# Side-chain swaps in a minibinder against YbeY

The target was YbeY from Campylobacterales, an endoribonuclease. Its modelled binding site spanned strands bearing acidic and hydrophobic side chains, one face of a helix, and neighboring loops.

Target sequence: MLEIDNQTPLESDFLLLEKIADVLASTQIIELVLVSDETMREINRDLRDCDYATDVLSFPLEAIPHTPLGSVVINAPLAQENALKLGHSLEDEIALLFIHGVLHLLGYDHEKDKGEQRQKEGELIKAFDLPLSLIERTQEC

Starting binder, 80 residues long: SRRRRLQKKIRMLETLVENLSAMVGLLARRLKQAQAQYAAAPTERIAAKIRMLQTRLAITKELLARKIVQLAEAREELAQ

Predicted complex (target, then binder):
Amino acid sequence: MLEIDNQTPLESDFLLLEKIADVLASTQIIELVLVSDETMREINRDLRDCDYATDVLSFPLEAIPHTPLGSVVINAPLAQENALKLGHSLEDEIALLFIHGVLHLLGYDHEKDKGEQRQKEGELIKAFDLPLSLIERTQEC
Amino acid sequence: SRRRRLQKKIRMLETLVENLSAMVGLLARRLKQAQAQYAAAPTERIAAKIRMLQTRLAITKELLARKIVQLAEAREELAQ
């Protein structure tokens, strides 16, 4: 189940992200927080707990009953800028960042695995009919 | 061995304490943001979000406190 805290003017029904969350964590809550670039810089400065790009951060919890799996924080303005630069929709860019963030909550670690996170991201990109060009984007951390 | 198992447990607890502490920080920021939204435009939807964040923050703080104690106990046991 997906719980969304949208602190931005972005308007979306988030149905694609809800489907992705149901596939990846059908019995657990995932929190999604959409923030401004300024808020992301503040969070990154004060609360850093990951080593990848400032467009998405993950805040994992242990799988403990009655608590969320964790939170994924997405820099919505940066996602918009990157979607325009890369030639795909904002919805597609957010979906990729969300997939990446959720896999991190599930314990995937691209720095210590043998390509398992990237392979899983590619499978999900295909399963949800996202542009295949996003597979190349999964190589950035 | 018992010592190696305790050392692994301590490393796991250290990671969990770090993750819980970071989540407490995130929840506190979200709560502050929601309170500002409510002050600007009070709605029942925002009030419900504040209550949810307060509850989740309290639960997360209690989990953190318990894990801090478990970590201290594991460290004391290793020192024996």

The binder met this site with two helices. All structures and outcomes here came from computation, and no affinity was measured. Each design was compared with the parent sequence, meaning the best one so far. Residues belong to the binder unless marked as the target's.

## 1. p.Leu20Ala

Leu20, in the first helix, only grazed target Leu61. Alanine was strongly favored by the calculation and entered the parent sequence. It too made little contact, but Ile59 now rested against target Thr67, and Leu63 against target Leu61. Removing bulk may have let the second helix settle closer.

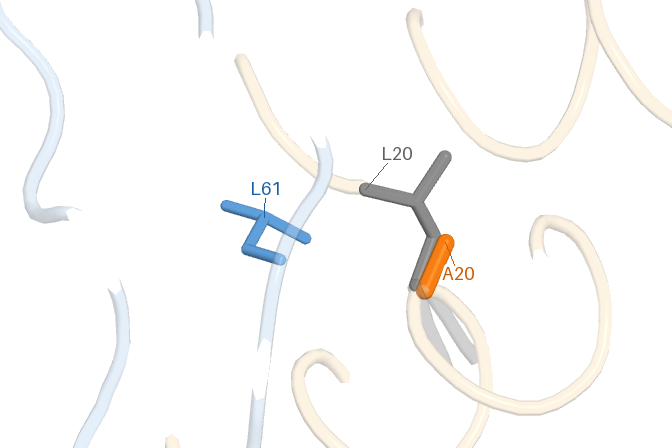
The p.Leu20Ala swap beside target Leu61, with the old side chain gray, the new one orange and the target's residues blue. Dashes in these pictures mark polar contacts in a single prediction; a bond that most other predictions lack is treated as absent in the text.

## 2. p.Arg56Tyr

Arg56, in the second helix, formed salt bridges with target Glu3 and Glu31 and lay against target Pro68. The swap was predicted to be severely damaging and was dropped. No reliable pose emerged, plausibly because neutral tyrosine cannot replace those charge pairs.

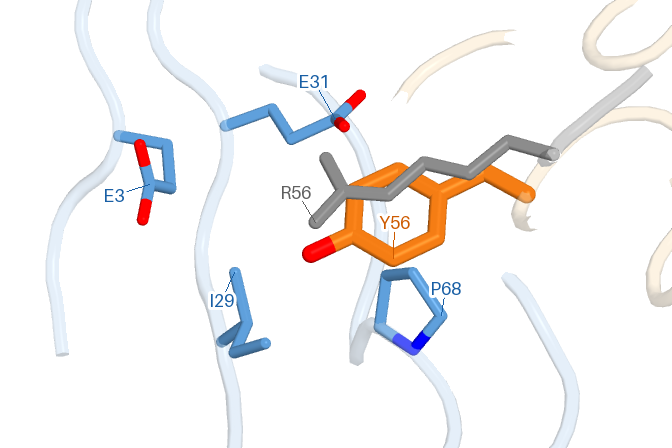
The p.Arg56Tyr swap with target Glu3, Ile29, Glu31 and Pro68.

## 3. p.Leu63Pro

Leu63, also in the second helix, nestled against target loop residues Leu61, Glu62 and Ile64. By the model, this design was far less likely to bind, so leucine stayed. The binder's placement became uncertain. Proline lacks a backbone amide hydrogen and probably disturbed both helix and packing.

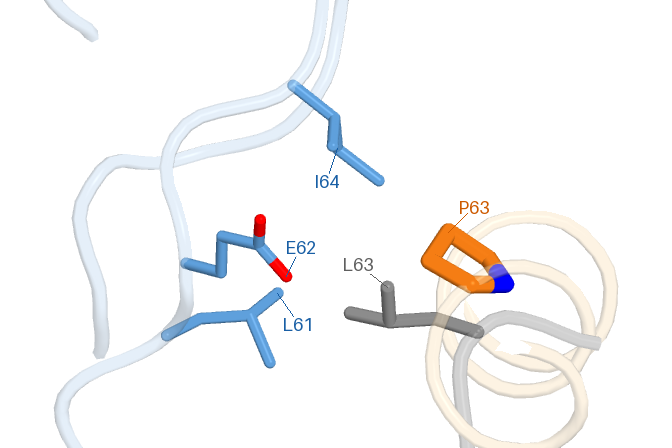
The p.Leu63Pro swap, overlaid on the parent pose, with target Leu61, Glu62 and Ile64.

## 4. p.Lys49Tyr

Lys49, in the second helix, made a salt bridge with target Asp5. The calculation strongly disfavored tyrosine, and lysine remained. The complex could not be modelled confidently, but losing a positive charge beside the acidic strands was a likely cause.

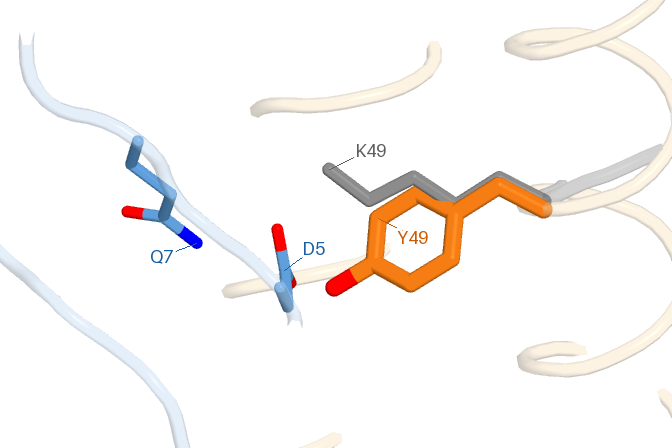
The p.Lys49Tyr swap, overlaid on the parent pose, with target Asp5 and Gln7.

## 5. p.Thr43Ser/p.Leu63Ala

Thr43, in a loop, had no lasting target contact, whereas Leu63 touched target Leu61, Glu62 and Ile64. The pair was predicted to be highly damaging and was discarded. No dependable pose resulted. Alanine may have been too short to cover the target loop, although this design did not separate the swaps.

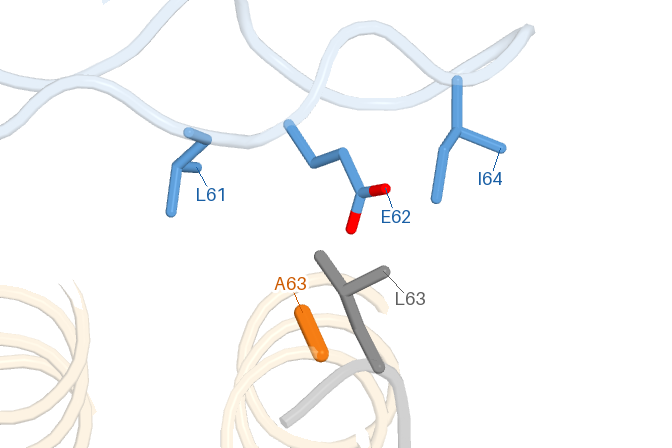
The p.Leu63Ala swap with target Leu61, Glu62 and Ile64.

## 6. p.Arg29Glu/p.Gln33Glu

In the first helix, Arg29 paired with target Glu42 and Asp46 and leaned on target Ile43, while Gln33 touched target Gln7. Binding became much less likely by the model, and neither swap was kept. With no trustworthy pose, repulsion from the acidic surface was only an inference, and neither glutamate could be blamed alone.

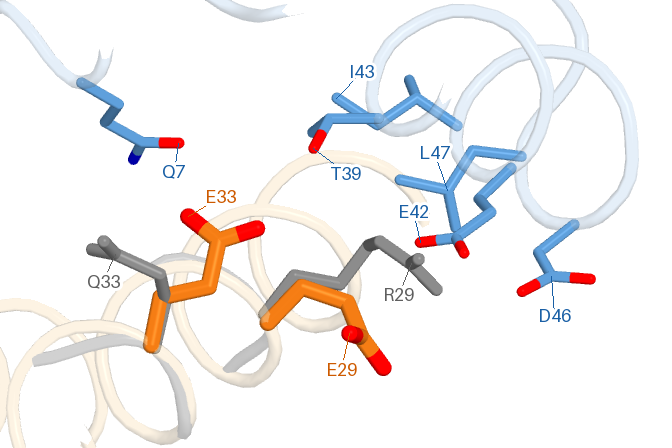
The p.Arg29Glu/p.Gln33Glu swaps, overlaid on the parent pose, near target Gln7, Glu42, Ile43 and Asp46.

## 7. p.Arg56Gln

Arg56 still bridged target Glu3 and Glu31 beside target Pro68. Glutamine was heavily disfavored by the calculation, leaving the parent sequence unchanged. No convincing pose was found. Glutamine and tyrosine can both form hydrogen bonds, so the two results suggested a need for arginine's charge and perhaps its reach.

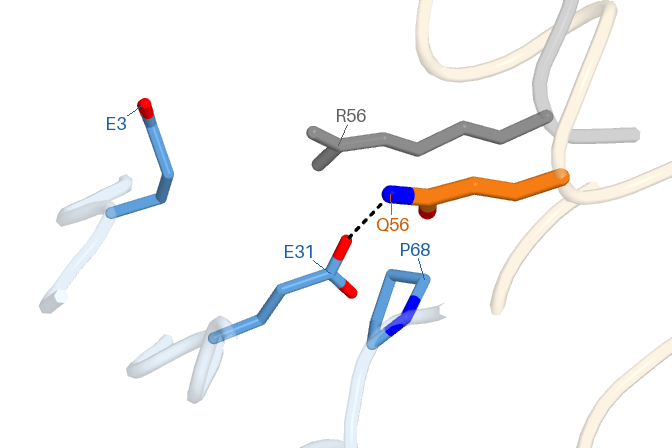
The p.Arg56Gln swap with target Glu3, Glu31 and Pro68.

## 8. p.Ala22Gly

Ala22, in the first helix, sat against target Phe59. Glycine was predicted to be advantageous and was carried forward. It only brushed target Leu47 and Phe59. The contacts did not explain the gain, particularly as glycine usually destabilizes helices.

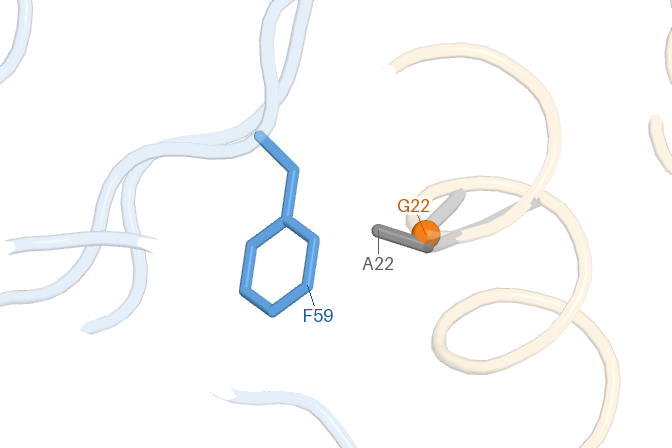
The p.Ala22Gly swap beside target Phe59.

## 9. p.Arg29Phe/p.Lys67Asn

Arg29 bridged target Glu42 and Asp46 and touched target Ile43; Lys67, in the second helix, paired with target Glu62. The calculation favored this design, which became the parent sequence.

Phe29 lay across target Thr39, Glu42 and Ile43, and Asn67 hydrogen-bonded to target Glu62. Gln33 exchanged packing for a hydrogen bond with target Gln7, while Arg30 lost its packing against target Asp5 and Val33. Aromatic packing and new hydrogen bonds may have outweighed the lost salt bridges, but neither swap was tested alone.

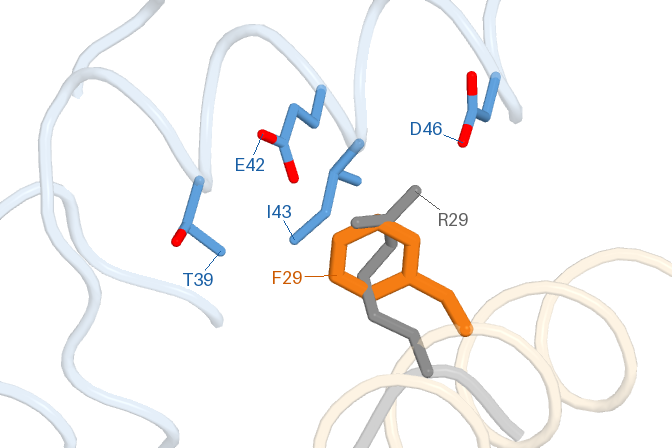
The p.Arg29Phe swap with target Thr39, Glu42, Ile43 and Asp46.

## 10. p.Gly25Ala

Gly25, in the first helix, scarcely reached target Leu47. Alanine was predicted to be tolerated, with little change, and was not adopted. Its methyl group met target Leu47, apparently adding too little to matter.

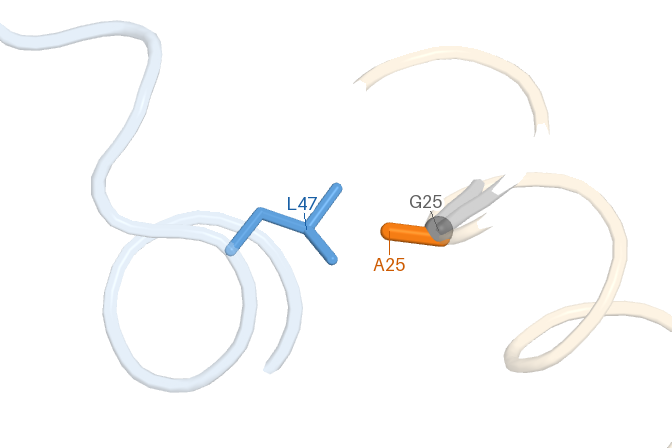
The p.Gly25Ala swap beside target Leu47.

## 11. p.Thr43Ser

Thr43 had no persistent partner on the target. The model found serine about equally likely to bind, so threonine stayed. Serine also made no steady contact, which pointed to p.Leu63Ala as the probable cause of the loss in design 5.

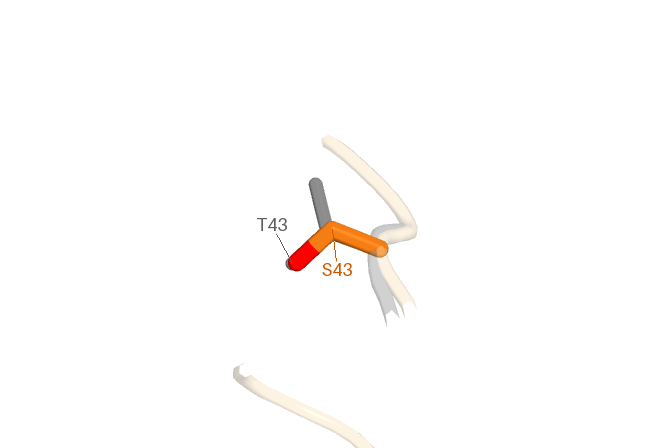
The p.Thr43Ser swap, with no target residue near enough to draw.

## 12. p.Asn19Val/p.Gly25Ile

Asn19, in the first helix, rested on target Pro60, and Gly25 skimmed target Leu47. The pair was strongly disfavored by the calculation and set aside.

Val19 touched target Pro60 and Leu61, and Ile25 met target Asp46 and Leu47. Arg30 regained its packing, but Met23 left target Gly70, Phe29 left target Thr39, and Gln33 reverted from hydrogen bonding to packing. The branched side chains may together have shifted the helix.

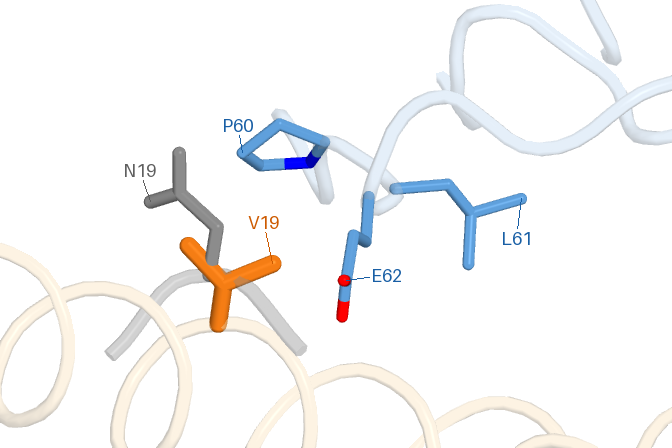
The p.Asn19Val swap with target Pro60, Leu61 and Glu62.

## 13. p.Gly22Ile

Gly22 made only glancing contact with target Phe59. The prediction was essentially unchanged, and glycine was retained. Ile22 pressed against target Phe59, while Leu26 moved from target Val73 to target Leu47. Since isoleucine matched glycine, small size alone could not explain design 8.

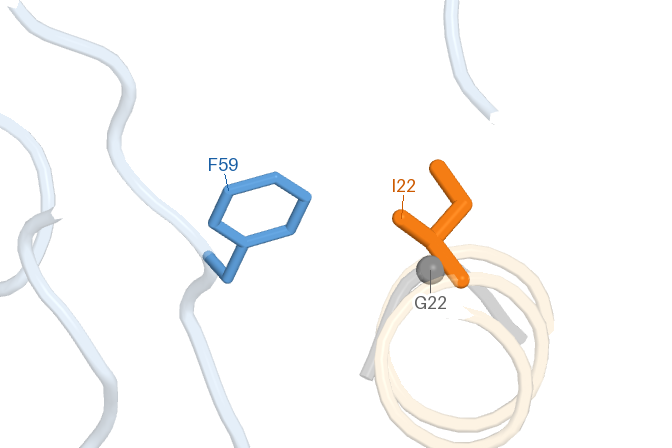
The p.Gly22Ile swap beside target Phe59.

## 14. p.Ala20Leu/p.Arg30Met

Ala20 grazed target Leu61, and Arg30, in the first helix, formed salt bridges with target Asp5 and Glu31. These swaps were predicted to be very damaging and were not kept.

Leu20 hardly engaged the target, and Met30 lay against target Val33 without the salt bridges. Arg56 lost target Glu3 and Pro68, and Leu63 lost target Leu61. The missing charge may have mattered, but design 1 suggested that restoring leucine was itself costly.

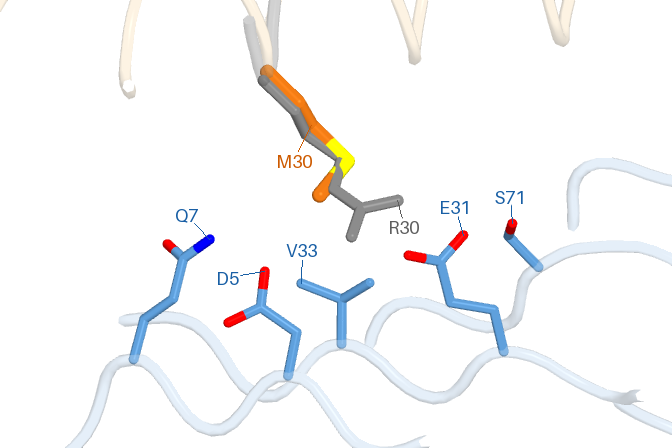
The p.Arg30Met swap with target Asp5, Gln7, Glu31, Val33 and Ser71.

## 15. p.Leu16Phe

Leu16, in the first helix, leaned on target Glu62. The calculation had no clear preference, so the parent sequence stood. Phenylalanine kept that contact, suggesting that either hydrophobic side chain could serve.

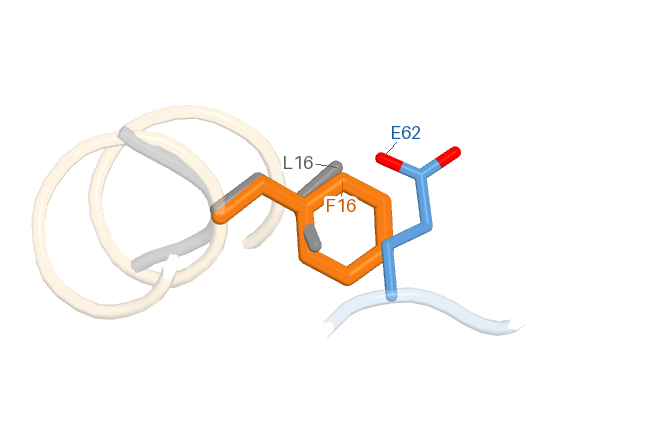
The p.Leu16Phe swap beside target Glu62.

## 16. p.Gly25Trp/p.Leu26Arg

Gly25 lightly touched target Leu47, while Leu26 covered target Phe59 and Val73. By the model, binding was far less likely, and both swaps were dropped. The binder could not be placed reliably. Tryptophan's bulk, arginine's charge on a hydrophobic patch, or both could have been responsible.

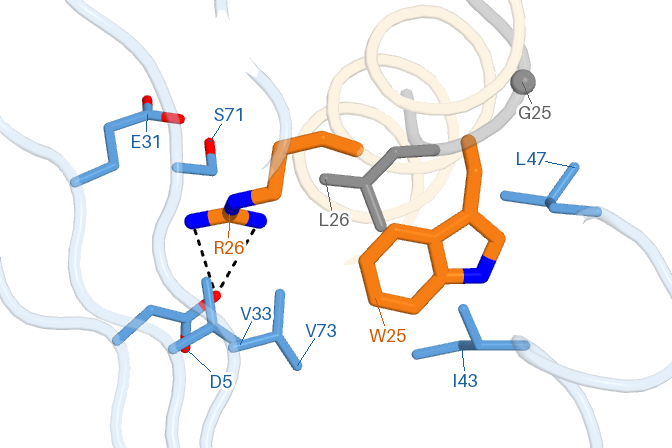
The p.Gly25Trp/p.Leu26Arg swaps near target Val33, Ile43, Leu47 and Val73.

## 17. p.Asn19Val

Asn19 lay against target Pro60. Valine alone was disfavored by the calculation, so asparagine remained. Val19 kept that contact and Arg30 gained one with target Val33, leaving the loss unexplained. The larger drop in design 12 suggested an additional cost from Ile25.

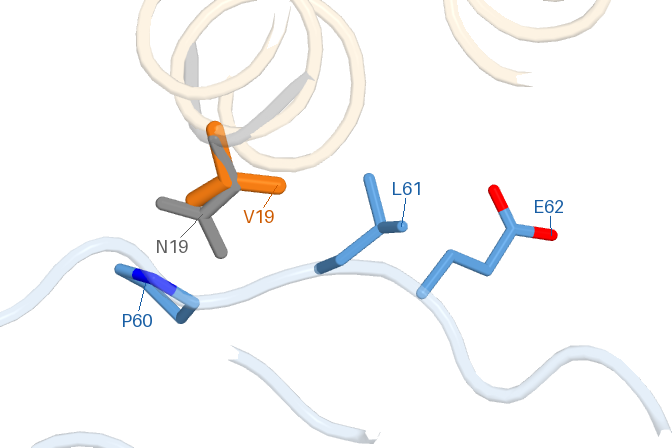
The p.Asn19Val swap near target Pro60, Leu61 and Glu62.

## 18. p.Leu16Phe/p.Ile59Leu

Leu16 touched target Glu62, while Ile59 now only brushed target Ile64 and Thr67. The pair was predicted to be tolerated without clear benefit and was not adopted. Phe16 still met target Glu62 and Leu59 grazed target Thr67, consistent with a largely unaltered interface.

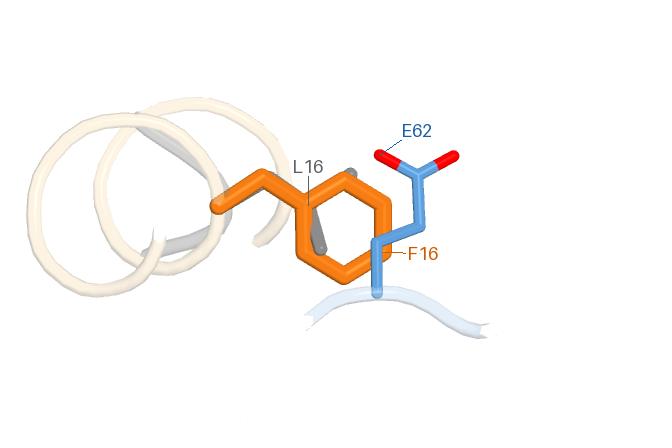
The p.Leu16Phe swap next to target Glu62.

## 19. p.Ile59Asn

Ile59 made marginal contact with target Ile64 and Thr67. Asparagine was roughly neutral in the model, and the parent sequence was retained. Asn59 had no stable target partner, suggesting that this position contributed little.

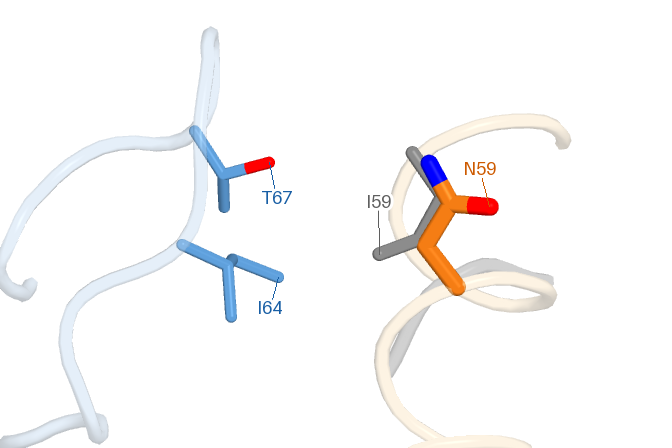
The p.Ile59Asn swap with target Ile64 and Thr67.

## What the predictions favored

Design 9 was the best overall, carrying p.Leu20Ala/p.Ala22Gly/p.Arg29Phe/p.Lys67Asn. It was predicted to be far more likely to bind than the start, with a confidently modelled interface.

Final sequence: SRRRRLQKKIRMLETLVENASGMVGLLAFRLKQAQAQYAAAPTERIAAKIRMLQTRLAITKELLARNIVQLAEAREELAQ

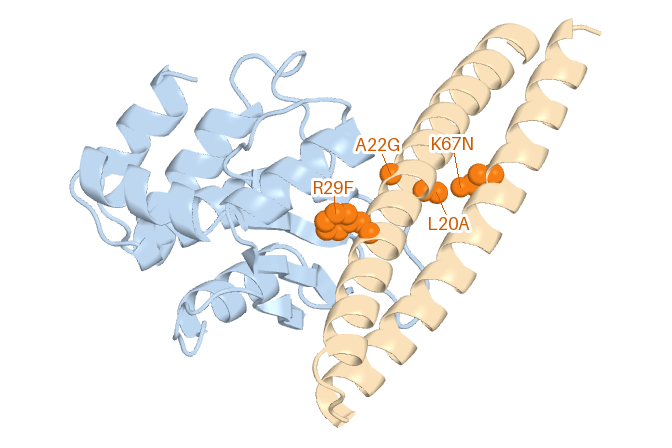
The whole final complex, with the target pale blue, the binder pale orange and side chains differing from the start as orange spheres.

The predictions favored long, positive side chains facing the acidic strands: Lys49 for target Asp5, and Arg56 for target Glu3 and Glu31. Arg30 joined this network, though it was never changed alone.

Hydrophobic side chains carried much of the remaining interface: Met23 and Leu26 around target Phe59, Leu63 on the loop containing target Leu61 and Ile64, and Phe29 on the target helix. Phe29 was favored together with Asn67, which, like Gln33, supplied a hydrogen bond. Position 20 did best with small alanine, and position 19 preferred asparagine to valine. Glycine beat alanine at 22 but matched isoleucine, and positions 16, 43 and 59 tolerated the alternatives tried.

The calculations argued against removing the charge at 49 or 56, and against proline or, probably, alanine at 63. With less certainty, because those swaps came in pairs, they also discouraged acids at 29 and 33, bulky residues at 25, and arginine at 26.